# Minibinder mutations against a bacterial YceI-like protein

The target was a bacterial lipid/polyisoprenoid-binding YceI-like domain-containing protein.

Target sequence: MKIRIAAFSLLTLVSSASAGELKGNCELRILGTSTLHDFAGTVRCQPFPLSLVGGSDGRMVIPEVEISVLVEEMDTRNKTRDKQMREMFQNEKFQRIQAVLSNLDPDKIRQEMRKDPNGKGTLEFILKIRDVERRIQAVIGNLREISGRVSFDAEFPVSLKEYNLTPPTVFFGIVRVGDKVTVNAAFQLEDVPPK

Starting binder: MTTKERLQLAYRANDELQERWDKTEAVFVAQMDALLAAGKGKKTLKARKELIARYLKAYKPYLKENDAIIALIEMLEKQLAEEERRRNQ

Co-folded model of the target and the binder:
Amino acid sequence: MKIRIAAFSLLTLVSSASAGELKGNCELRILGTSTLHDFAGTVRCQPFPLSLVGGSDGRMVIPEVEISVLVEEMDTRNKTRDKQMREMFQNEKFQRIQAVLSNLDPDKIRQEMRKDPNGKGTLEFILKIRDVERRIQAVIGNLREISGRVSFDAEFPVSLKEYNLTPPTVFFGIVRVGDKVTVNAAFQLEDVPPK
Amino acid sequence: MTTKERLQLAYRANDELQERWDKTEAVFVAQMDALLAAGKGKKTLKARKELIARYLKAYKPYLKENDAIIALIEMLEKQLAEEERRRNQ
Repeated sequence: MKIRIAAFSLLTLVSSASAGELKGNCELRILGTSTLHDFAGTVRCQPFPLSLVGGSDGRMVIPEVEISVLVEEMDTRNKTRDKQMREMFQNEKFQRIQAVLSNLDPDKIRQEMRKDPNGKGTLEFILKIRDVERRIQAVIGNLREISGRVSFDAEFPVSLKEYNLTPPTVFFGIVRVGDKVTVNAAFQLEDVPPK
Repeated sequence: MTTKERLQLAYRANDELQERWDKTEAVFVAQMDALLAAGKGKKTLKARKELIARYLKAYKPYLKENDAIIALIEMLEKQLAEEERRRNQ
């Protein structure tokens, strides 16, 4: 019985020896349409960690990444509109919008992008806005990996109605926001140096 | 003038633009509210349509200025970030 405890400790050490740490950030551009013109908002992601964990086959995987933005930091370059957006998101109750990615396989993603004529890949994640969660598929591209730094872009659509959001109207409904918005995210990941 | 100083000027210009537009829009909103209070049907329909036309005519130059200042801000933010990256090599 005591021999089994030592064996478990050895297996745990072997598994964790393959771990790597990254720190990520991103900037989002939210692109919308209206009856008169297209518009944009921006927000930066809260810094987020990523862990690369080695499997028994030597492949590195990312078990889970949580990425969030603060609703209060959304910027439409107009303070009145920013306030209206915070009201739509019920910011007093729901301060952040969250994305959770699970079981990412960087080697599989790189291979998918190499096979694609336009250098694109796909990612799936769960996007939570207020109390609604939906599965989203993002297209990723422009992958660059240089000296422990990784950058790439992601693009995905969001339907406001699927999240039970009612966008603010302008001038008695004359200017109406389209239901589908496009999110463009620019990611930067860096190795976390050991101390 | 440095990139950072130009950016601060652009932020200030944007704040002034948005404040001017918000005040202008509030006047149109108050005028529409008065028309709706007088009647929601046929009685004020022509006046409400004319007010909408004037609002849209005022909105177009605001959109043009808004697009220009946002493009400038984004260009300067990108330039500043690149300058800081070069400094930190």

All structures and outcomes described here are computational predictions, plausible but untested by experiment.

## Helix 1 and the hydrophobic loops of the target

Trial 1 made E19D in helix 1, where binder Glu19 had no steady contact with the target. The variant underperformed the starting design in silico. Asp19 made no steady contact either, leaving the loss unexplained.

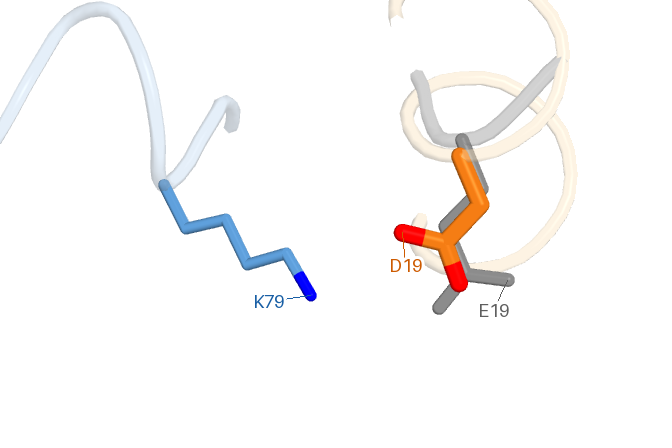
E19D near target Lys79, with the old side chain in gray, the new one in orange and target residues in blue. Dashes in these pictures mark polar contacts in a single prediction; the text follows the consensus of the predictions, so the two can differ.

Trial 2 combined E25I+I52Y+L56I. Binder Glu25 had grazed target Val170 and Phe171, while Ile52 and Leu56 in helix 2 rested against target Ile174 and Leu36, respectively. Predicted binding was far weaker, and the binder could not be placed reliably. Reshaping these side chains together may have spoiled the hydrophobic fit.

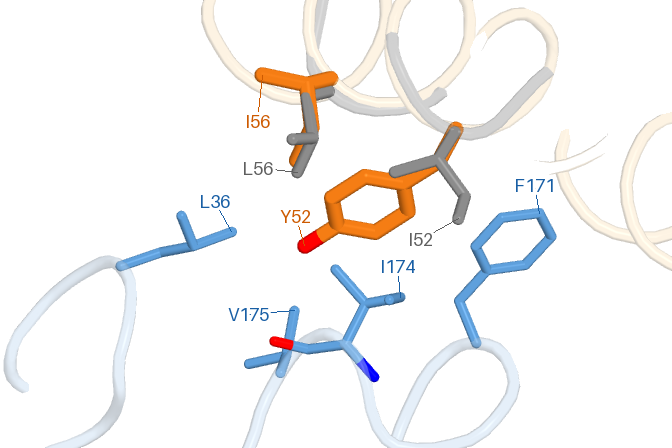
I52Y+L56I laid onto the earlier design's pose, with target Leu36, Phe171, Ile174 and Val175.

In trial 3, I52T alone replaced the isoleucine lying against target Ile174. It was predicted to stabilize the complex and became the incumbent. Thr52 kept that contact, and binder Leu56 shifted from target Leu36 to Ile174. The smaller, partly polar side chain may have let the helix settle more comfortably against this loop.

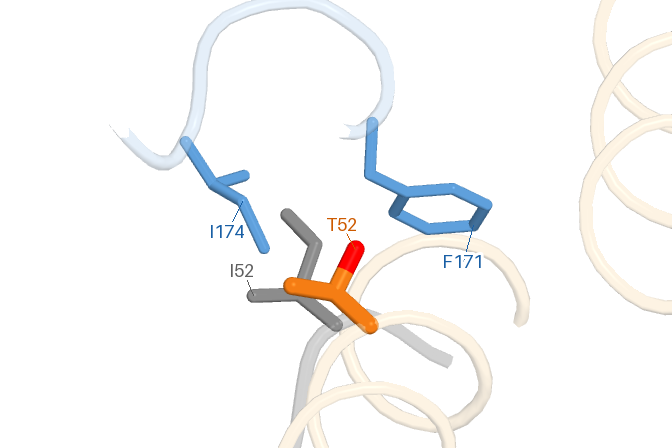
I52T beside target Phe171 and Ile174.

## The polar patch and the flanks of the interface

Trial 4 introduced N66Q in helix 2, where Asn66 only brushed target Arg81. The variant was predicted to bind more tightly and was carried forward. Gln66 lay against target Asn78 and hydrogen-bonded to it and to the Arg77 backbone, probably because the extra methylene brought its amide within reach. Binder Gln18 and Asp22 gave up their hydrogen bonds to Asn78, and Gln18 bonded to the target Lys79 backbone instead. Binder Tyr59 and Lys60 also gained contact with target Val175 and Leu36, respectively.

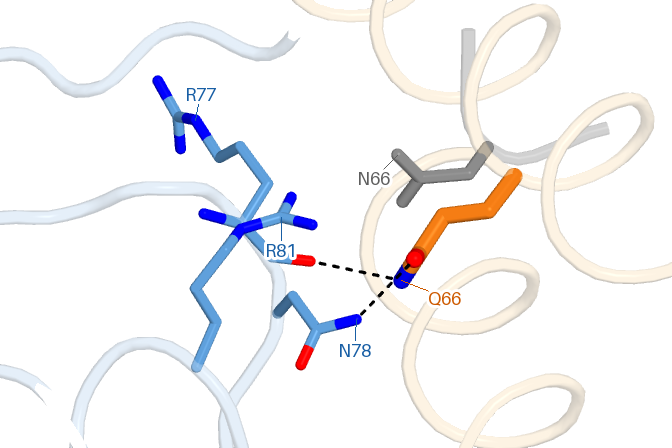
N66Q with target Arg77, Asn78 and Arg81.

V29P+E74G+E77D followed in trial 5. Binder Val29 had touched target Phe171 and Phe172, and binder Glu74 and Glu77 had formed salt bridges with target Arg29 and Arg77, respectively. The combination was predicted to destabilize the complex severely, and no dependable pose emerged. Proline and glycine both disfavor helices, and the salt bridges were also at risk, so the causes could not be separated.

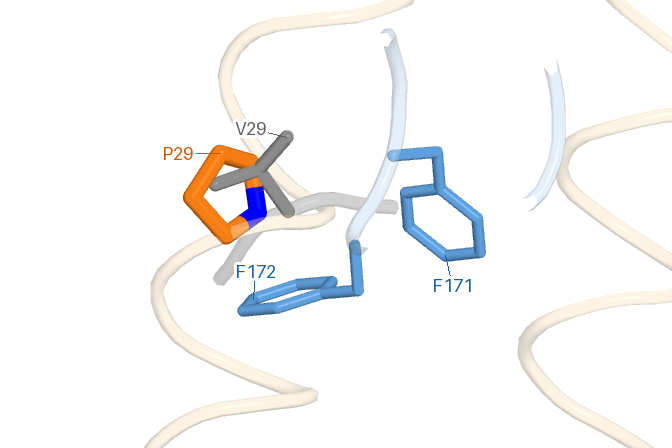
V29P next to target Phe171 and Phe172.

Trial 6 tested T44N at a helix 2 position without steady target contact. Predicted binding was essentially unchanged, and the mutation was not kept. Asn44 likewise stayed clear of the target.

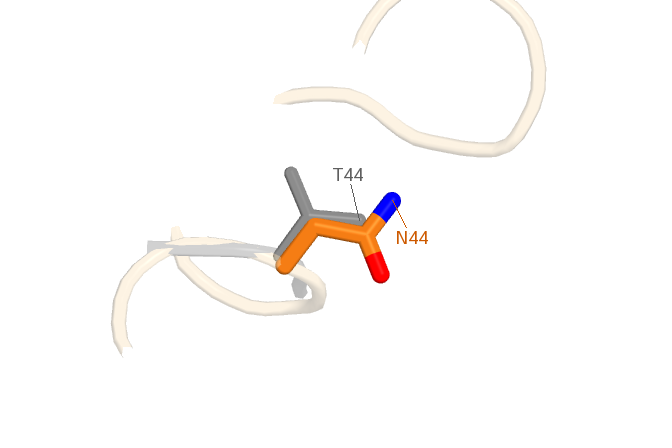
T44N, with no target residue close enough to draw.

## The middle of helix 2

Trial 7 applied Y55G+Y59Q+L63Y. Binder Tyr55 had leaned on target Phe171, Tyr59 on target Leu36, Val170 and Val175, and Leu63 on target Leu36 and His37. The variant underperformed badly in silico and had no credible binding pose. Removing both tyrosine rings plausibly stripped away much of the hydrophobic face, though no single mutation could be blamed.

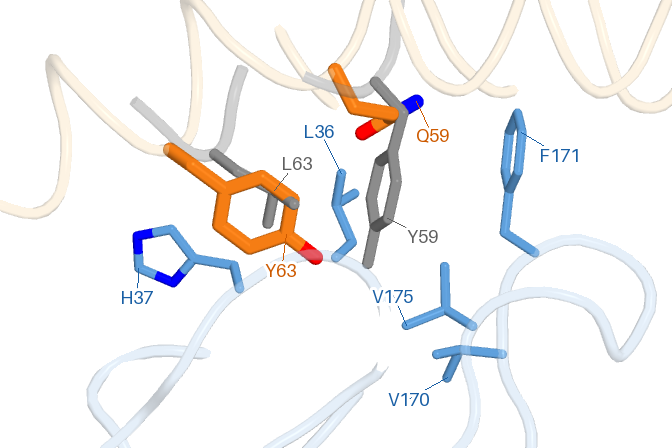
Y59Q+L63Y among target Leu36, His37, Val170, Phe171 and Val175.

In trial 8, D67E lengthened a binder aspartate that hydrogen-bonded to target His37. The model predicted weaker binding. Glu67 merely skimmed target His37 and Asp38, and the hydrogen bond to the target Arg77 backbone passed from binder Gln66 to Gln18. The charge was unchanged, so the shorter side chain probably placed its carboxylate better.

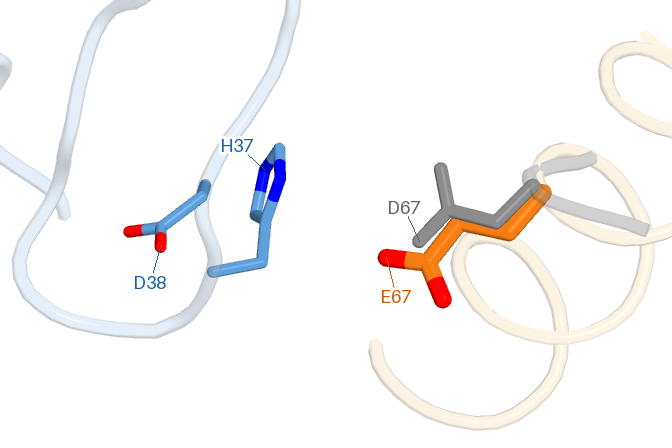
D67E beside target His37 and Asp38.

Trial 9 made Y59L, replacing the ring that spanned target Leu36, Val170 and Val175. It was predicted to destabilize the complex greatly. Leu59 hardly reached even target Leu36, and binder Leu56, Lys60 and Tyr62 lost their contacts with target Ile174, Leu36 and Asn78, respectively. Although hydrophobic, leucine appeared too small to bridge these loops.

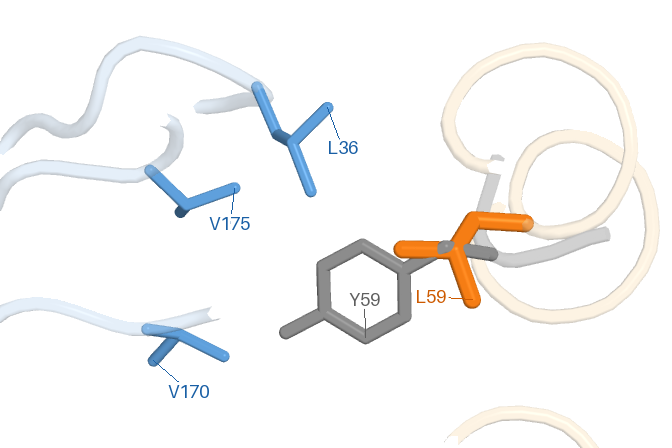
Y59L facing target Leu36, Val170 and Val175.

## The rim and center of the interface

Trial 10 combined E19D+R48K+E50A, all at binder positions lacking steady target contact. The variant outperformed the incumbent in silico and replaced it. Asp19 now formed a salt bridge with target Lys79, while Lys48 and Ala50 remained out of contact. The bridge may have helped, but E19D alone had underperformed in the starting design, so any benefit presumably depended on the accompanying or earlier mutations.

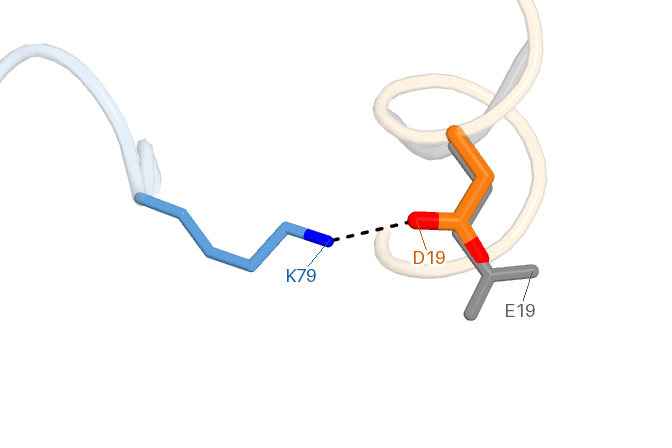
E19D with target Lys79.

Trial 11 tested D33R+Y59L+L63Y. Binder Asp33 had scarcely met target Phe172, Tyr59 had covered target Leu36, Val170 and Val175, and Leu63 had adjoined target Leu36 and His37. This design was predicted to bind more weakly. Arg33 settled against Phe172 and Tyr63 retained the leucine's partners, but Leu59 reached only target Leu36. Losing the valine contacts probably outweighed any gain.

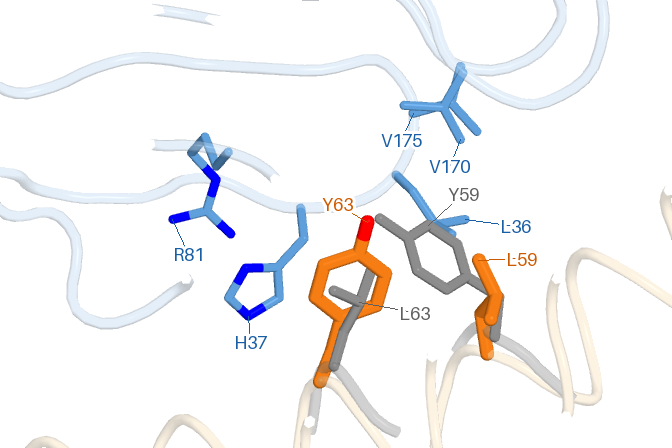
Y59L+L63Y with target Leu36, His37, Val170 and Val175.

In trial 12, T52Q altered the threonine resting on target Ile174. The variant performed about as well as the incumbent in silico and was not adopted. Gln52 touched target Phe171 and Ile174 and hydrogen-bonded to the backbone of Phe171 and Phe172. These gains may have been offset as binder Val29 lost contact with target Phe172 and binder Gln18 with target Asn78.

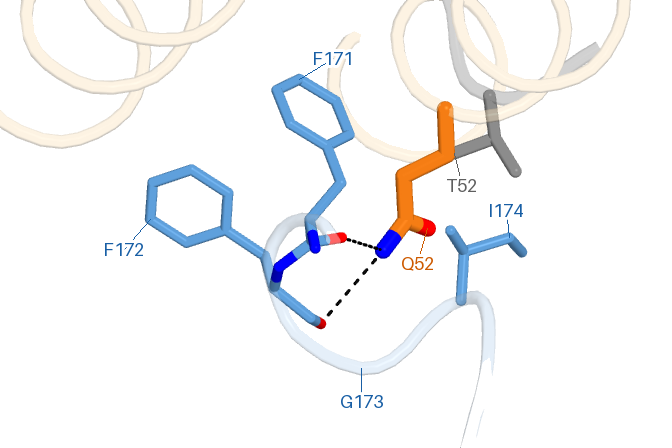
T52Q along target Phe171, Phe172, Gly173 and Ile174.

Trial 13 made L9A+Y59L+L63Y. Binder Leu9 had no steady partner, whereas Tyr59 and Leu63 flanked target Leu36, also reaching the target valines and His37, respectively. Much weaker binding was predicted. Ala9 stayed out of contact and Tyr63 preserved the existing contacts, but Leu59 again missed Val170 and Val175, the likeliest cause.

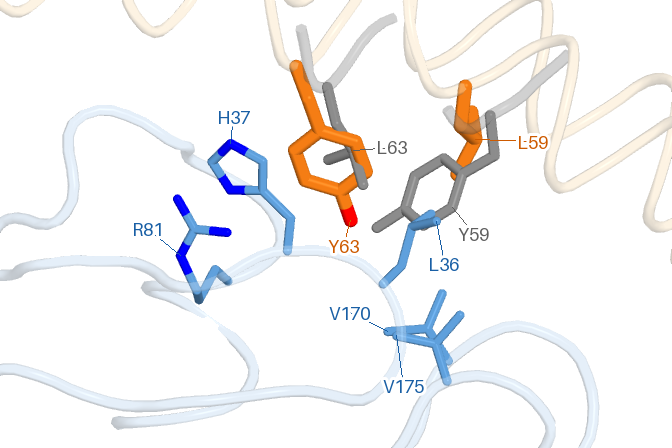
Y59L+L63Y near target Leu36, His37, Val170 and Val175.

Trial 14 retested Y59L alone in the newer incumbent, where Tyr59 still joined target Leu36 to Val170 and Val175. The variant underperformed by a wide margin in silico. Leu59 only grazed target Leu36, binder Lys60 lost that residue, and binder Gln66 lost its hydrogen bonds to target Arg77 and Asn78. The tyrosine thus seemed to support the neighboring polar contacts too.

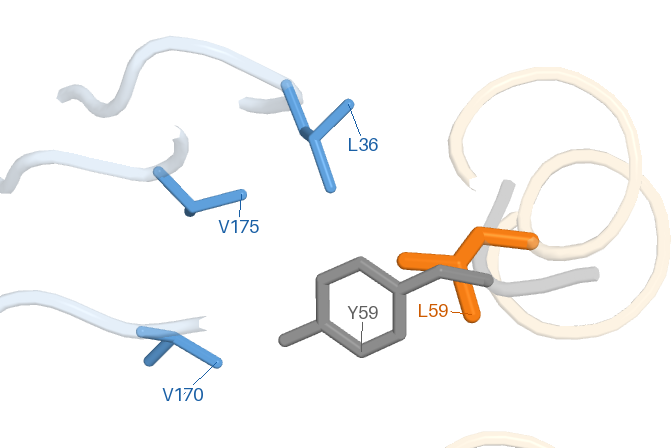
Y59L opposite target Leu36, Val170 and Val175.

## The helix 1 periphery and the polar patch

Trial 15 introduced Q31E at a binder position with no lasting target contact. Predicted stability of the complex was about the same, and the incumbent stood. The added charge found no steady partner.

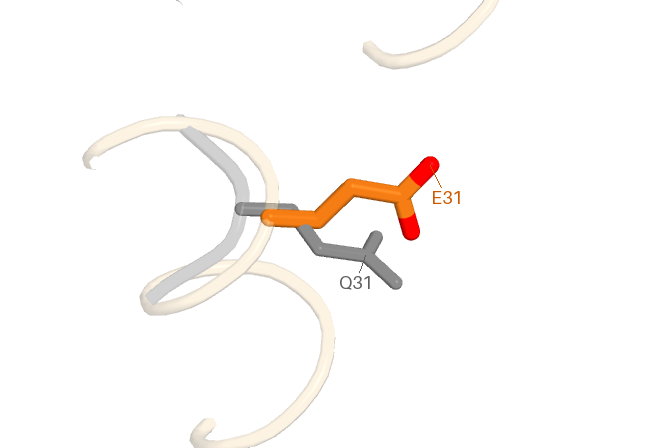
Q31E, with no target residue near enough to show.

In trial 16, L9A alone shortened a binder leucine that did not engage the target. It made no appreciable difference in silico and was set aside. Ala9 remained uninvolved, suggesting that the loss in trial 13 came from the helix 2 mutations.

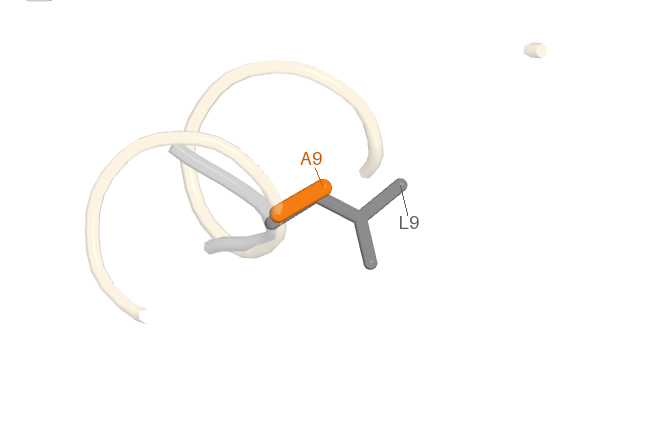
L9A, with no target residue within drawing range.

Trial 17 made Q8E, also at a binder position without a stable partner. The variant was predicted to bind comparably and was not retained. Glu8 formed no steady contact either.

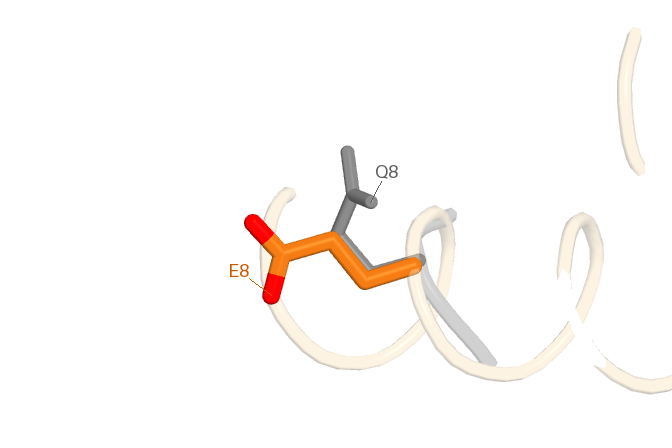
Q8E, too far from the target for any of its residues to appear.

Trial 18 combined D33W+Q66Y+E77S. Binder Asp33 had brushed target Phe172, Gln66 had hydrogen-bonded to target Asn78 and the Arg77 backbone, and binder Glu77 had paired with the Arg77 side chain. The mutations were predicted to destabilize the complex markedly. Trp33 lay against Phe172, but Tyr66 made only glancing contacts, including with target His37 and Arg81, and Ser77 had no steady partner. Binder Tyr11 picked up target Arg77, apparently without making up for the lost hydrogen bonds and salt bridge.

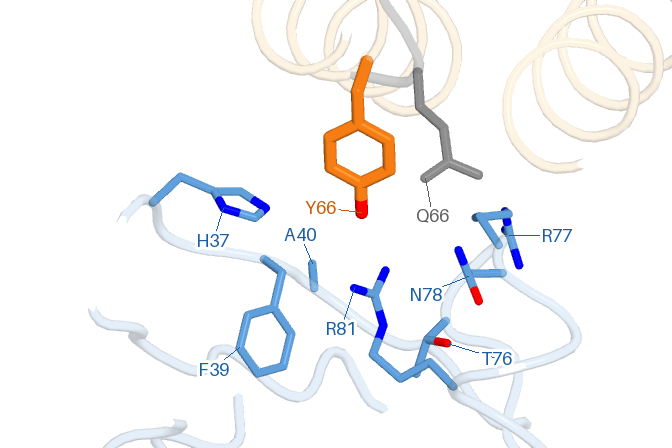
Q66Y surrounded by target His37, Thr76, Arg77, Asn78 and Arg81.

## The complete interface

The best design came from trial 10 and carried E19D+R48K+E50A+I52T+N66Q. It was predicted to bind far more tightly than the starting design, with a confidently modelled interface.

Final binder: MTTKERLQLAYRANDELQDRWDKTEAVFVAQMDALLAAGKGKKTLKAKKALTARYLKAYKPYLKEQDAIIALIEMLEKQLAEEERRRNQ

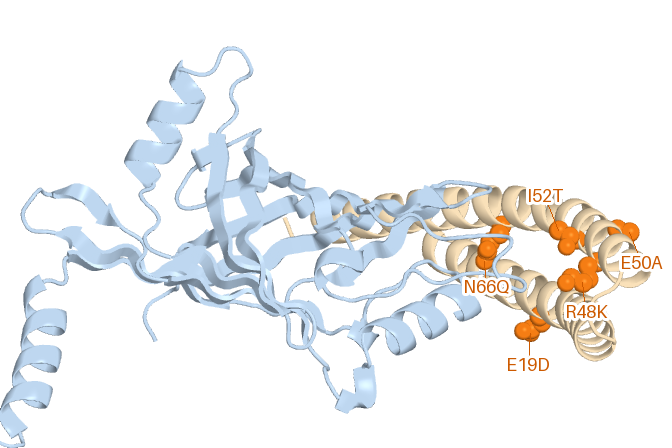
The final complex, with the target in pale blue, the binder in pale orange and side chains differing from the start as orange spheres.

The predictions favored broad hydrophobic coverage of the target's loops. Binder Phe28, Val29, Met32, Leu36, Leu51 and Tyr55 covered target Phe171 and Phe172, while binder Leu56, Lys60 and Leu63 met target Leu36. The clearest preference was for tyrosine at binder position 59, bridging target Leu36, Val170 and Val175. Beside target Ile174, position 52 suited a polar threonine or glutamine.

At the polar patch, side-chain length appeared to matter. The model favored binder Gln66 for target Asn78 and the Arg77 backbone, and binder Asp67 for target His37. Binder Asn14, Gln18 and Tyr62 added hydrogen bonds, and binder Asp19, Glu74 and Glu77 paired with target Lys79, Arg29 and Arg77, respectively, although the value of these salt bridges was never isolated.

The predictions argued against leucine at binder position 59, glutamate at 67, and combinations that put proline or glycine into the helices or removed the polar partners of target Arg77. Single mutations at the non-contacting binder positions 8, 9, 31 and 44 offered no predicted gain.